The target was a bacterial DNA/RNA non-specific endonuclease: MSDSAFDKTGKLKPNVKYKTGEFGYHGETDELGRLSRSHTDDLKISTKDRLPHKAKTPGKLKGDHAGHIFGDRFGGSADLDNIVSQLSSVNLSKFKKIENQWAKALKEVPPKSVKVDVKVNYKGNDVRPSSFEVLWKINGEPKRLKISNIK

The starting design was a 91-residue minibinder: LSNFSYDELYDRLGAVEYEYLTEEQYDDPEFRRAYKERMIADIQNGDEEAQEILAKAFGFSSYEEFEAYMESDADILTEAQFAALFGEYAQ

Backbone model:
Amino acid sequence: MSDSAFDKTGKLKPNVKYKTGEFGYHGETDELGRLSRSHTDDLKISTKDRLPHKAKTPGKLKGDHAGHIFGDRFGGSADLDNIVSQLSSVNLSKFKKIENQWAKALKEVPPKSVKVDVKVNYKGNDVRPSSFEVLWKINGEPKRLKISNIK
Amino acid sequence: LSNFSYDELYDRLGAVEYEYLTEEQYDDPEFRRAYKERMIADIQNGDEEAQEILAKAFGFSSYEEFEAYMESDADILTEAQFAALFGEYAQ
């Protein structure tokens, strides 16, 4: 955890586990230095101003969004340790929909607990994600959503 | 309606620019930026035409359909539903 997720050229290191963002969410890279998993047992709502994020992401295609794994409203990092190329059409709406549910749960009185585990899948040696597998628990109740990221 | 960031809206609206801009406007990067900024403001102010454009940008036939999807549990699986569809992969 003490090691930076980035090498001296600003790229993600292979085979590392790190904490990222305002609340220290967990991230992991695979053997090719690709963001492969992001998770937290304690998702939180940020009260800080939003920051501009990186617009350039690995393998970005026309129609992609440089999207957060953990959204800015949850204090997710604006850097490549939390930003990937996402197909911006239906897939972005799917991500936003579940983020809205998480935020609603966290804003209840009393707040519900939210655990989130996002697995980022790749095809072969591609640096652009092929799909996302999202598992979350709201007050311990598990839900799943698989989001295809292929054209 | 949703908690899309400015950048998310900007990128999605950019994907459908050919539907709103003349060829001359599209070749002008500053015009394209200014137009998207105005469209985002219009969406936030409840302008019906801008909201319909946003819905089409996300692949819905209307803003009403887009809102209904965003408020639904469509595509979301409970643990039981996942196990029923995928069996041992639910572990």

The site was rich in lysine and arginine. The binder's first helix lay near target H65, S89 and L92, while binder F58, Y69 and M70 met a helical stretch of the target that included L92, S93, K96 and K97. A binder loop then led to the target strand carrying R144. Each trial made substitutions in the best binder so far, called the parent, and was compared with it. All structures and binding effects described here were computed, and only experiments could confirm them.

The first trial, A74Y with I76N, was predicted to weaken binding. In the parent, the backbone of A74 hydrogen-bonded to target K97, and I76 rested against target I98, W136 and K143. The variant could not be placed reliably. A polar asparagine probably suited that largely hydrophobic patch poorly, although the bulky tyrosine may also have disturbed the loop.

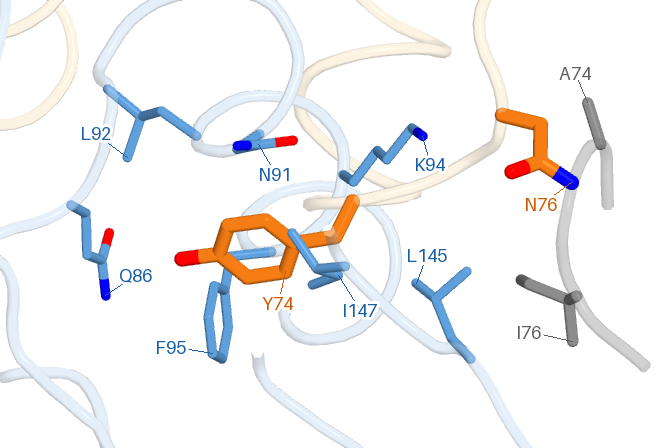
A74Y and I76N, overlaid on the parent's pose near target L92, K94, F95 and L145, with old side chains gray, new ones orange and target residues blue. Throughout, dashed lines are the polar contacts of just the one model drawn; the description keeps to bonds found in a majority of the models.

With F58Y and F86Y, the modelled interaction got much stronger. F58 had touched only target L92, whereas Y58 also lay against S93 and K96. Y86, in the binder's last helix, reached target K146 from a position that had made no steady contact. Tyrosine keeps the ring and adds a polar tip, a plausible match for serine and lysine. The pose also shifted, giving binder D7 salt bridges to target R73 and K107, so the gain could not be assigned to either ring. This variant became the parent.

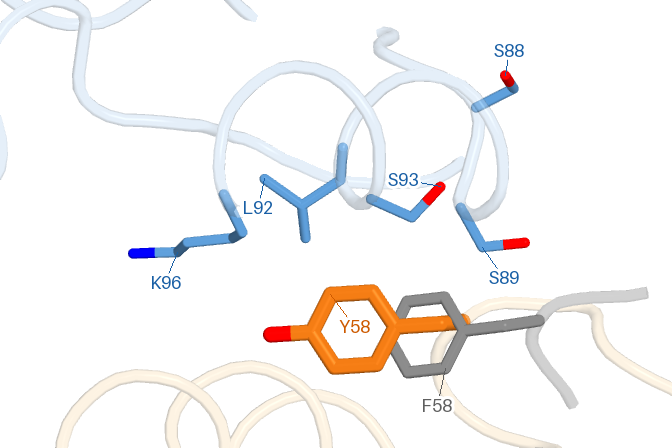
F58Y beside target S88, S89, L92, S93 and K96.

The combination of A15S, Y18H and I76A came out far behind in the prediction. A15 had only grazed the target, but Y18 had packed on target H65 and hydrogen-bonded to the backbone of L61. Alanine was too short to replace I76 against target I98 and W136. No dependable pose emerged, as in the earlier change at position 76, though accompanying substitutions clouded both results.

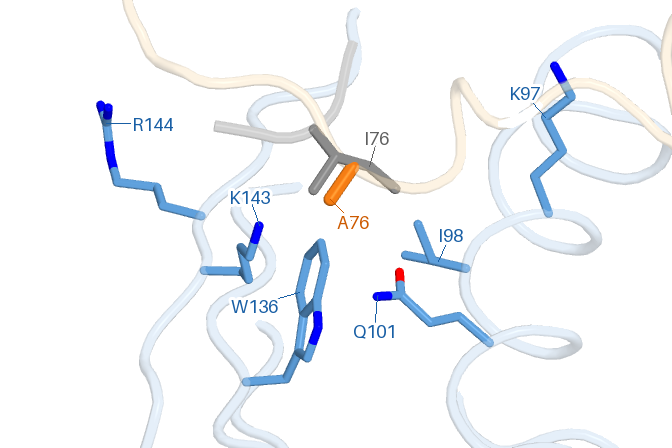
I76A with target I98, W136, K143 and their neighbors.

F60Y together with F82W was expected to enhance affinity. F60 had scarcely reached target S93, while Y60 packed against it and formed a hydrogen bond, the kind of contact an added hydroxyl allows. The larger ring of W82 spread from target R144 onto E133, L145 and K146. Binder Y69 also gained a hydrogen bond to target K97. Both substitutions were carried forward.

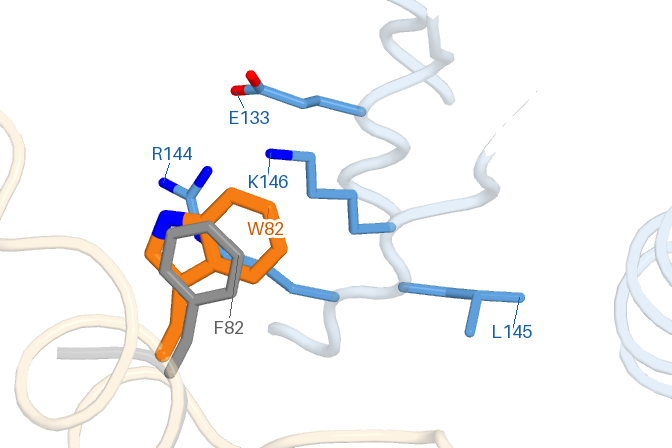
F82W against target E133, R144, L145 and K146.

For E8D and Y58F, the modelled interaction got weaker. The shorter D8 gave up a hydrogen bond to target N100 and traded a salt bridge with K104 for one with R73. F58 still packed on target L92, S93 and K96 and added a backbone hydrogen bond to V90, so its contacts revealed no obvious defect. Binder Y18 and R32 lost contacts elsewhere, leaving the cause uncertain.

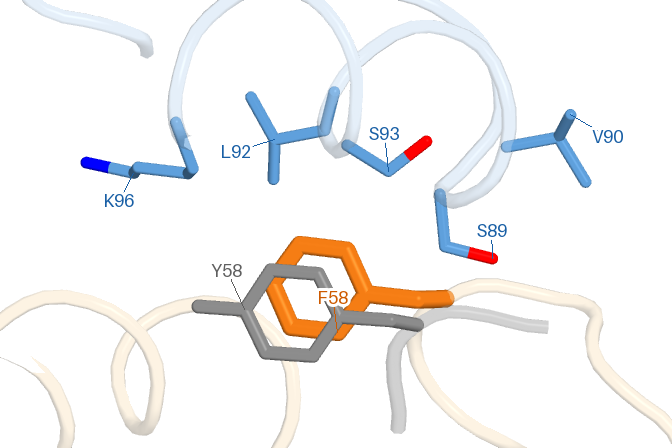
Y58F among target S89, V90, L92, S93 and K96.

Y58K and F66A were predicted to weaken binding sharply, and the model found no convincing placement. Lysine removed the ring covering target L92 and S93 and would have brought a positive charge toward K96. F66 had only brushed target S93, but shrinking it may have undermined the binder's own packing.

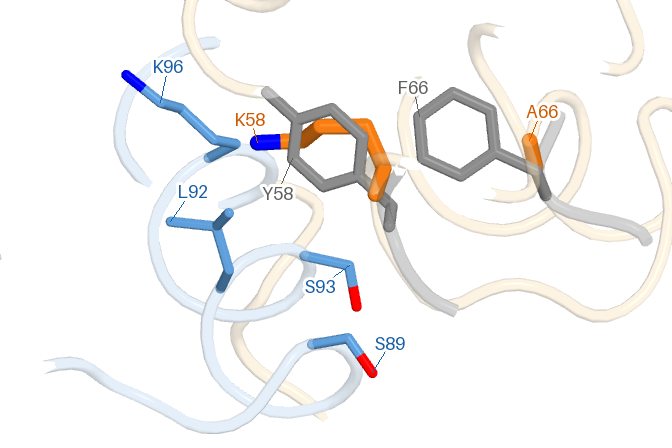
Y58K and F66A, overlaid on the parent's pose beside target S89, L92, S93 and K96.

A trial of Y18W and Y69Q was expected to reduce affinity considerably. W18 kept a hydrogen bond to the backbone of target D64 and touched a broader area, including H53, K60 and A66. Q69, however, barely reached target K97, where Y69 had both packed and hydrogen-bonded while also covering K94. Binder A74 lost its bond to K97 too. The likelier culprit was the missing ring, since a flat aromatic face sits well against the hydrocarbon stems of lysines.

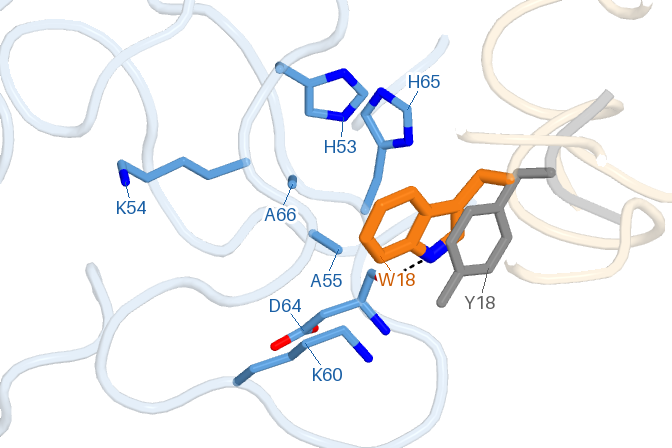
Y18W near target H53, K54, K60, D64 and H65.

R12M, G14D and Y89K together came out ahead in the prediction. M12 packed on target K96, which R12 had only skimmed, and D14 came marginally within reach of the same lysine. K89 gave up the tyrosine's contact with target R144. Meanwhile, binder D7 and D11 gained salt bridges to target R50, and Y10 packed against it. Making the first helix more negative plausibly helped it settle on this basic surface, though no substitution was isolated. All three entered the parent.

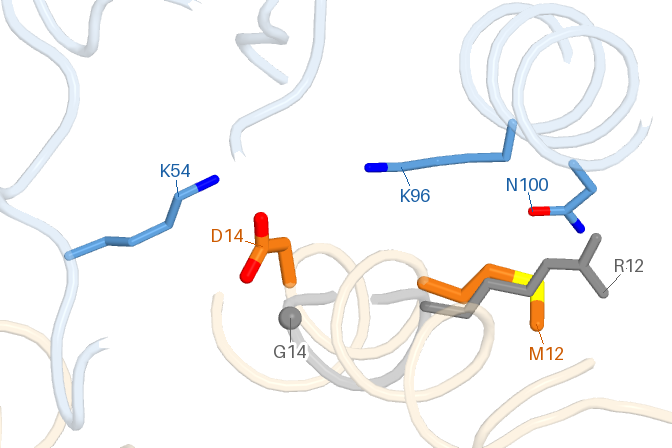
R12M and G14D with target K54, K96 and N100.

With M70R and D73E, the modelled interaction became far weaker. M70 had lain across target S93, K96 and K97, but R70 retained only K97. The longer E73 lost the hydrogen bond that D73 had made to target Q101. A positive side chain beside target lysines probably cost more than a neutral methionine, and the lost bond may have added to the damage.

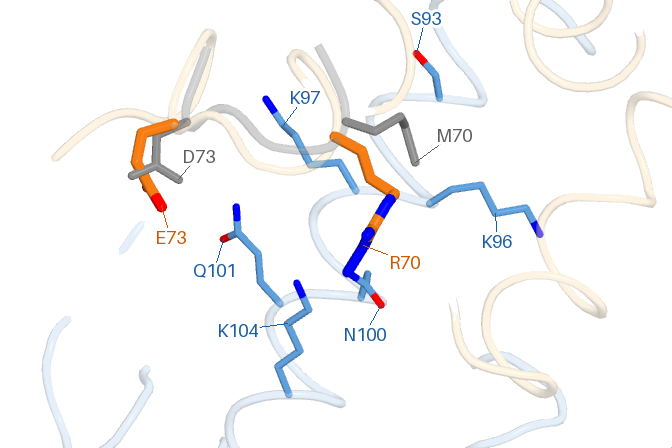
M70R and D73E facing target S93, K96, K97 and Q101.

D7E and E71R left predicted affinity essentially unchanged. E7 lost the aspartate's salt bridges to target R50 and K107, and R71 made no steady contact where E71 had grazed target K104. Those bridges were apparently dispensable, perhaps because exposed ion pairs compete with water.

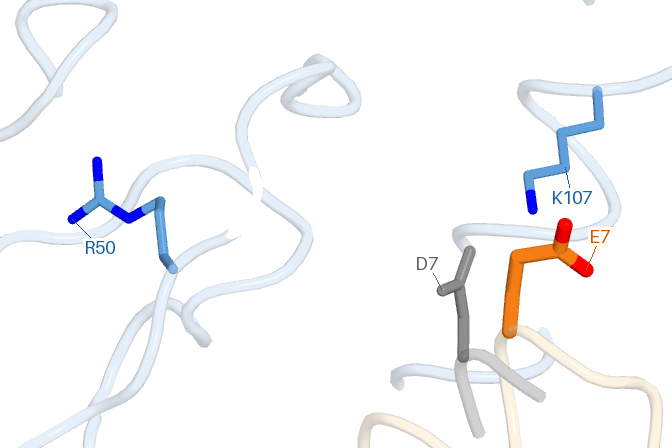
D7E near target R50 and K107.

E8L with E23Q likewise came out level in the prediction. L8 still packed on target N100 but could not form the salt bridge to K104, while Q23 gained contact with target K60. Unless these changes offset each other, position 8 did not need its charge, which also made the K104 bridge a doubtful explanation for the earlier E8D and Y58F result.

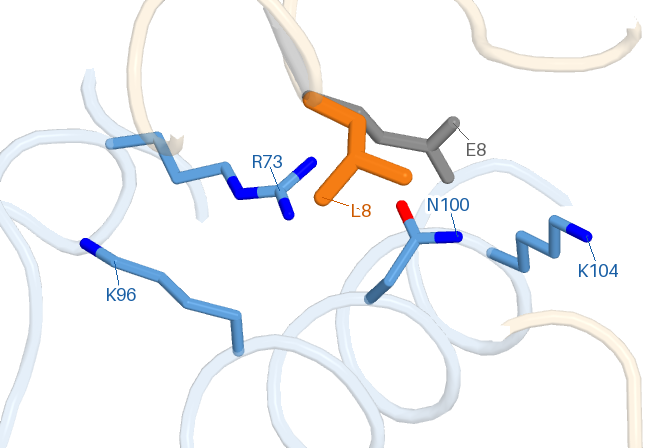
E8L with target R73, K96, N100 and K104.

D7N, Y69L and T78I were predicted to weaken binding severely, and no reliable pose was obtained. D7 had made salt bridges that already appeared expendable, and T78 had barely met target K143. Suspicion therefore fell on position 69, where leucine offered neither a ring to lay over target K94 and K97 nor a hydroxyl for hydrogen bonding.

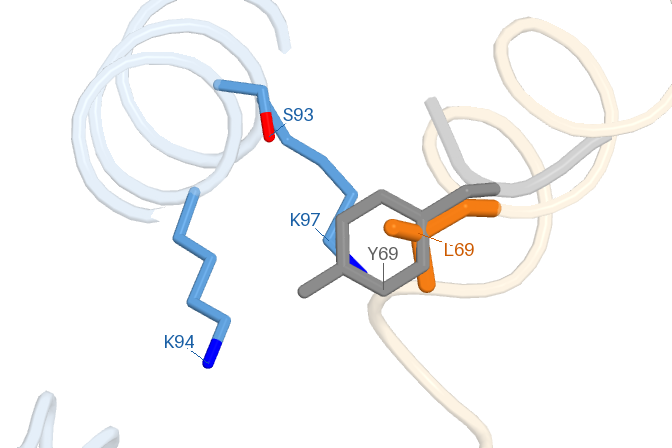
Y69L, overlaid on the parent's pose beside target S93, K94 and K97.

E79P and W82F made no appreciable difference to the modelled interaction. P79 kept contact with target P142 but lost the packing and salt bridge to R144. F82 covered target E133, R144 and K146, just as W82 had. The smaller ring seemed sufficient, hinting that the earlier gain from F60Y and F82W owed more to the tyrosine.

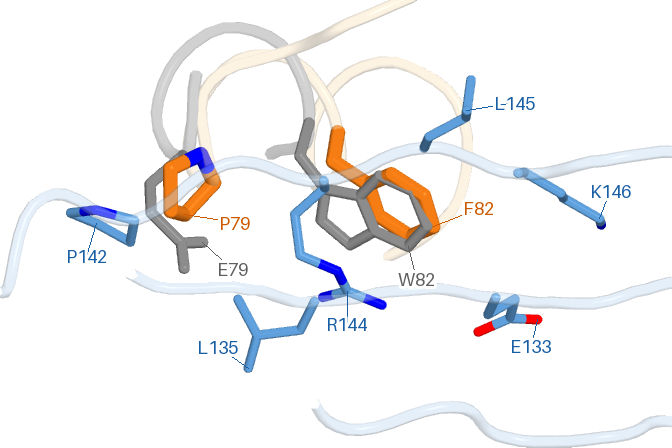
E79P and W82F along target E133, P142, R144 and K146.

The pair Y58D and F66T was expected to reduce affinity greatly. Neither new residue held a steady contact, the pose shifted, and binder M12 and M70 lost their packing on target K96 and S93, respectively. Since both charges had now fared badly at position 58, the ring probably mattered more than attraction to K96. Both trials had also replaced F66, however, so its loss remained an alternative explanation.

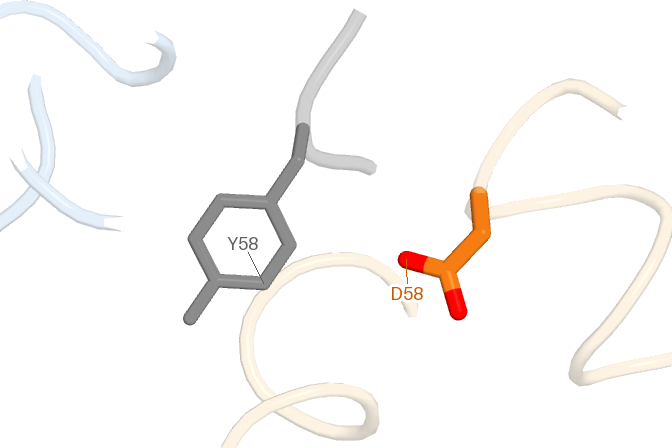
Y58D, with the parent overlaid on the variant's pose and no target residue near enough to be drawn.

D75T and L77P fell far behind in the prediction. The backbone of L77 had hydrogen-bonded to that of target R144, whereas P77 merely packed on L145. Proline lacks an amide hydrogen and restricts the backbone, which probably spoiled this pairing. T75 gained a hydrogen bond to target K97, but binder D73 and A74 lost theirs to Q101 and K97, suggesting a wider disturbance of the loop.

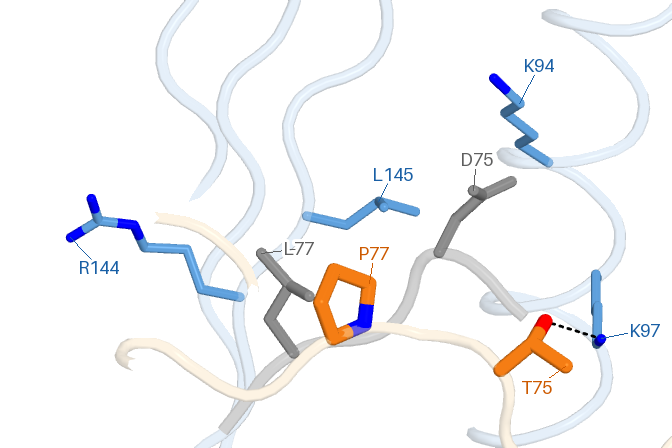
D75T and L77P near target K94, K97, R144 and L145.

M12Q, S72D and Q91Y were predicted to weaken binding. Q12 still packed on target K96 and added a hydrogen bond to N100. Binder D72 kept the serine's backbone bond to target K97, and Y91 reached target L135. Although binder A74 lost its bond to K97, the contacts did not clearly explain the decline.

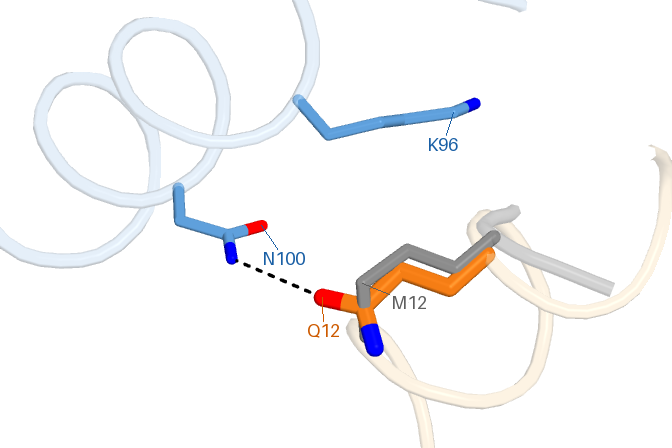
M12Q beside target K96 and N100.

With Y10N and L77W, expected affinity stayed about the same. N10 gave up most of the tyrosine's packing on target R50. W77 lost the leucine's packing on target R144 but preserved the backbone hydrogen bond. Set beside the proline result, this suggested that position 77 contributed mainly through its main chain.

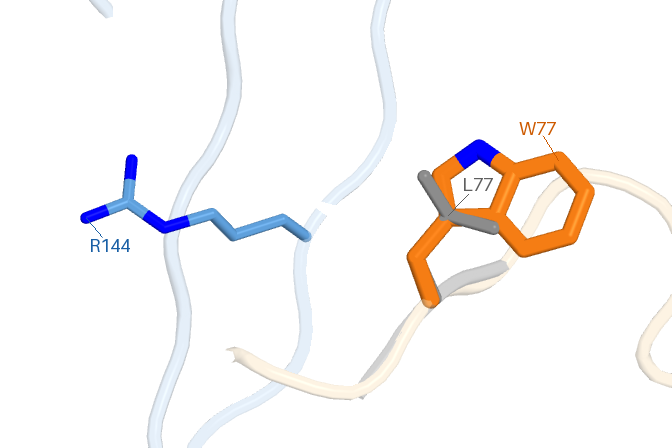
L77W next to target R144.

The best design carried R12M, G14D, F58Y, F60Y, F82W, F86Y and Y89K. It had a confidently modelled interface and was predicted to bind far more strongly than the starting design: LSNFSYDELYDMLDAVEYEYLTEEQYDDPEFRRAYKERMIADIQNGDEEAQEILAKAYGYSSYEEFEAYMESDADILTEAQWAALYGEKAQ

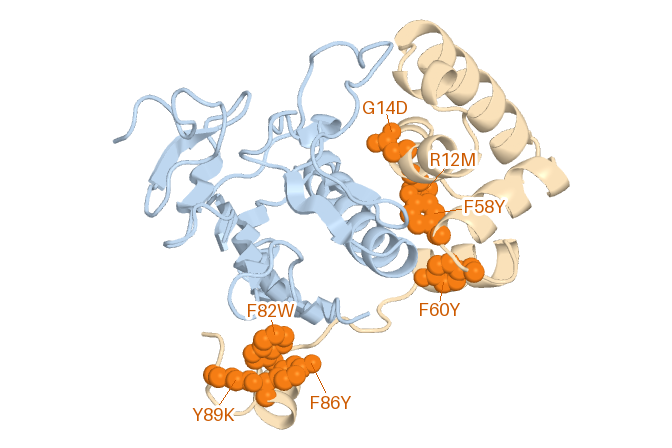
The final complex, with the target pale blue, the binder pale orange and the side chains that differ from the start shown as orange spheres.

Although substitutions were always tested in groups, the predictions favored uncharged, mostly aromatic side chains over the target helix from L92 to K97: tyrosines at binder positions 58, 60 and 69, and methionine at 70, with F66 retained nearby. They also favored a loop that kept D73 bonded to target Q101, the A74 backbone bonded to K97, hydrophobic I76 against I98 and W136, and the backbone at 77 paired with R144. Either phenylalanine or tryptophan served at binder position 82, and the best design placed Y86 against target K146.

An acidic first helix with methionine at 12 appeared to suit the basic surface, yet individual salt bridges from binder positions 7, 8 and 79 could be given up. The predictions argued against a charge at 58, arginine at 70, loss of the ring at 69, a small or polar residue at 76, and proline at 77.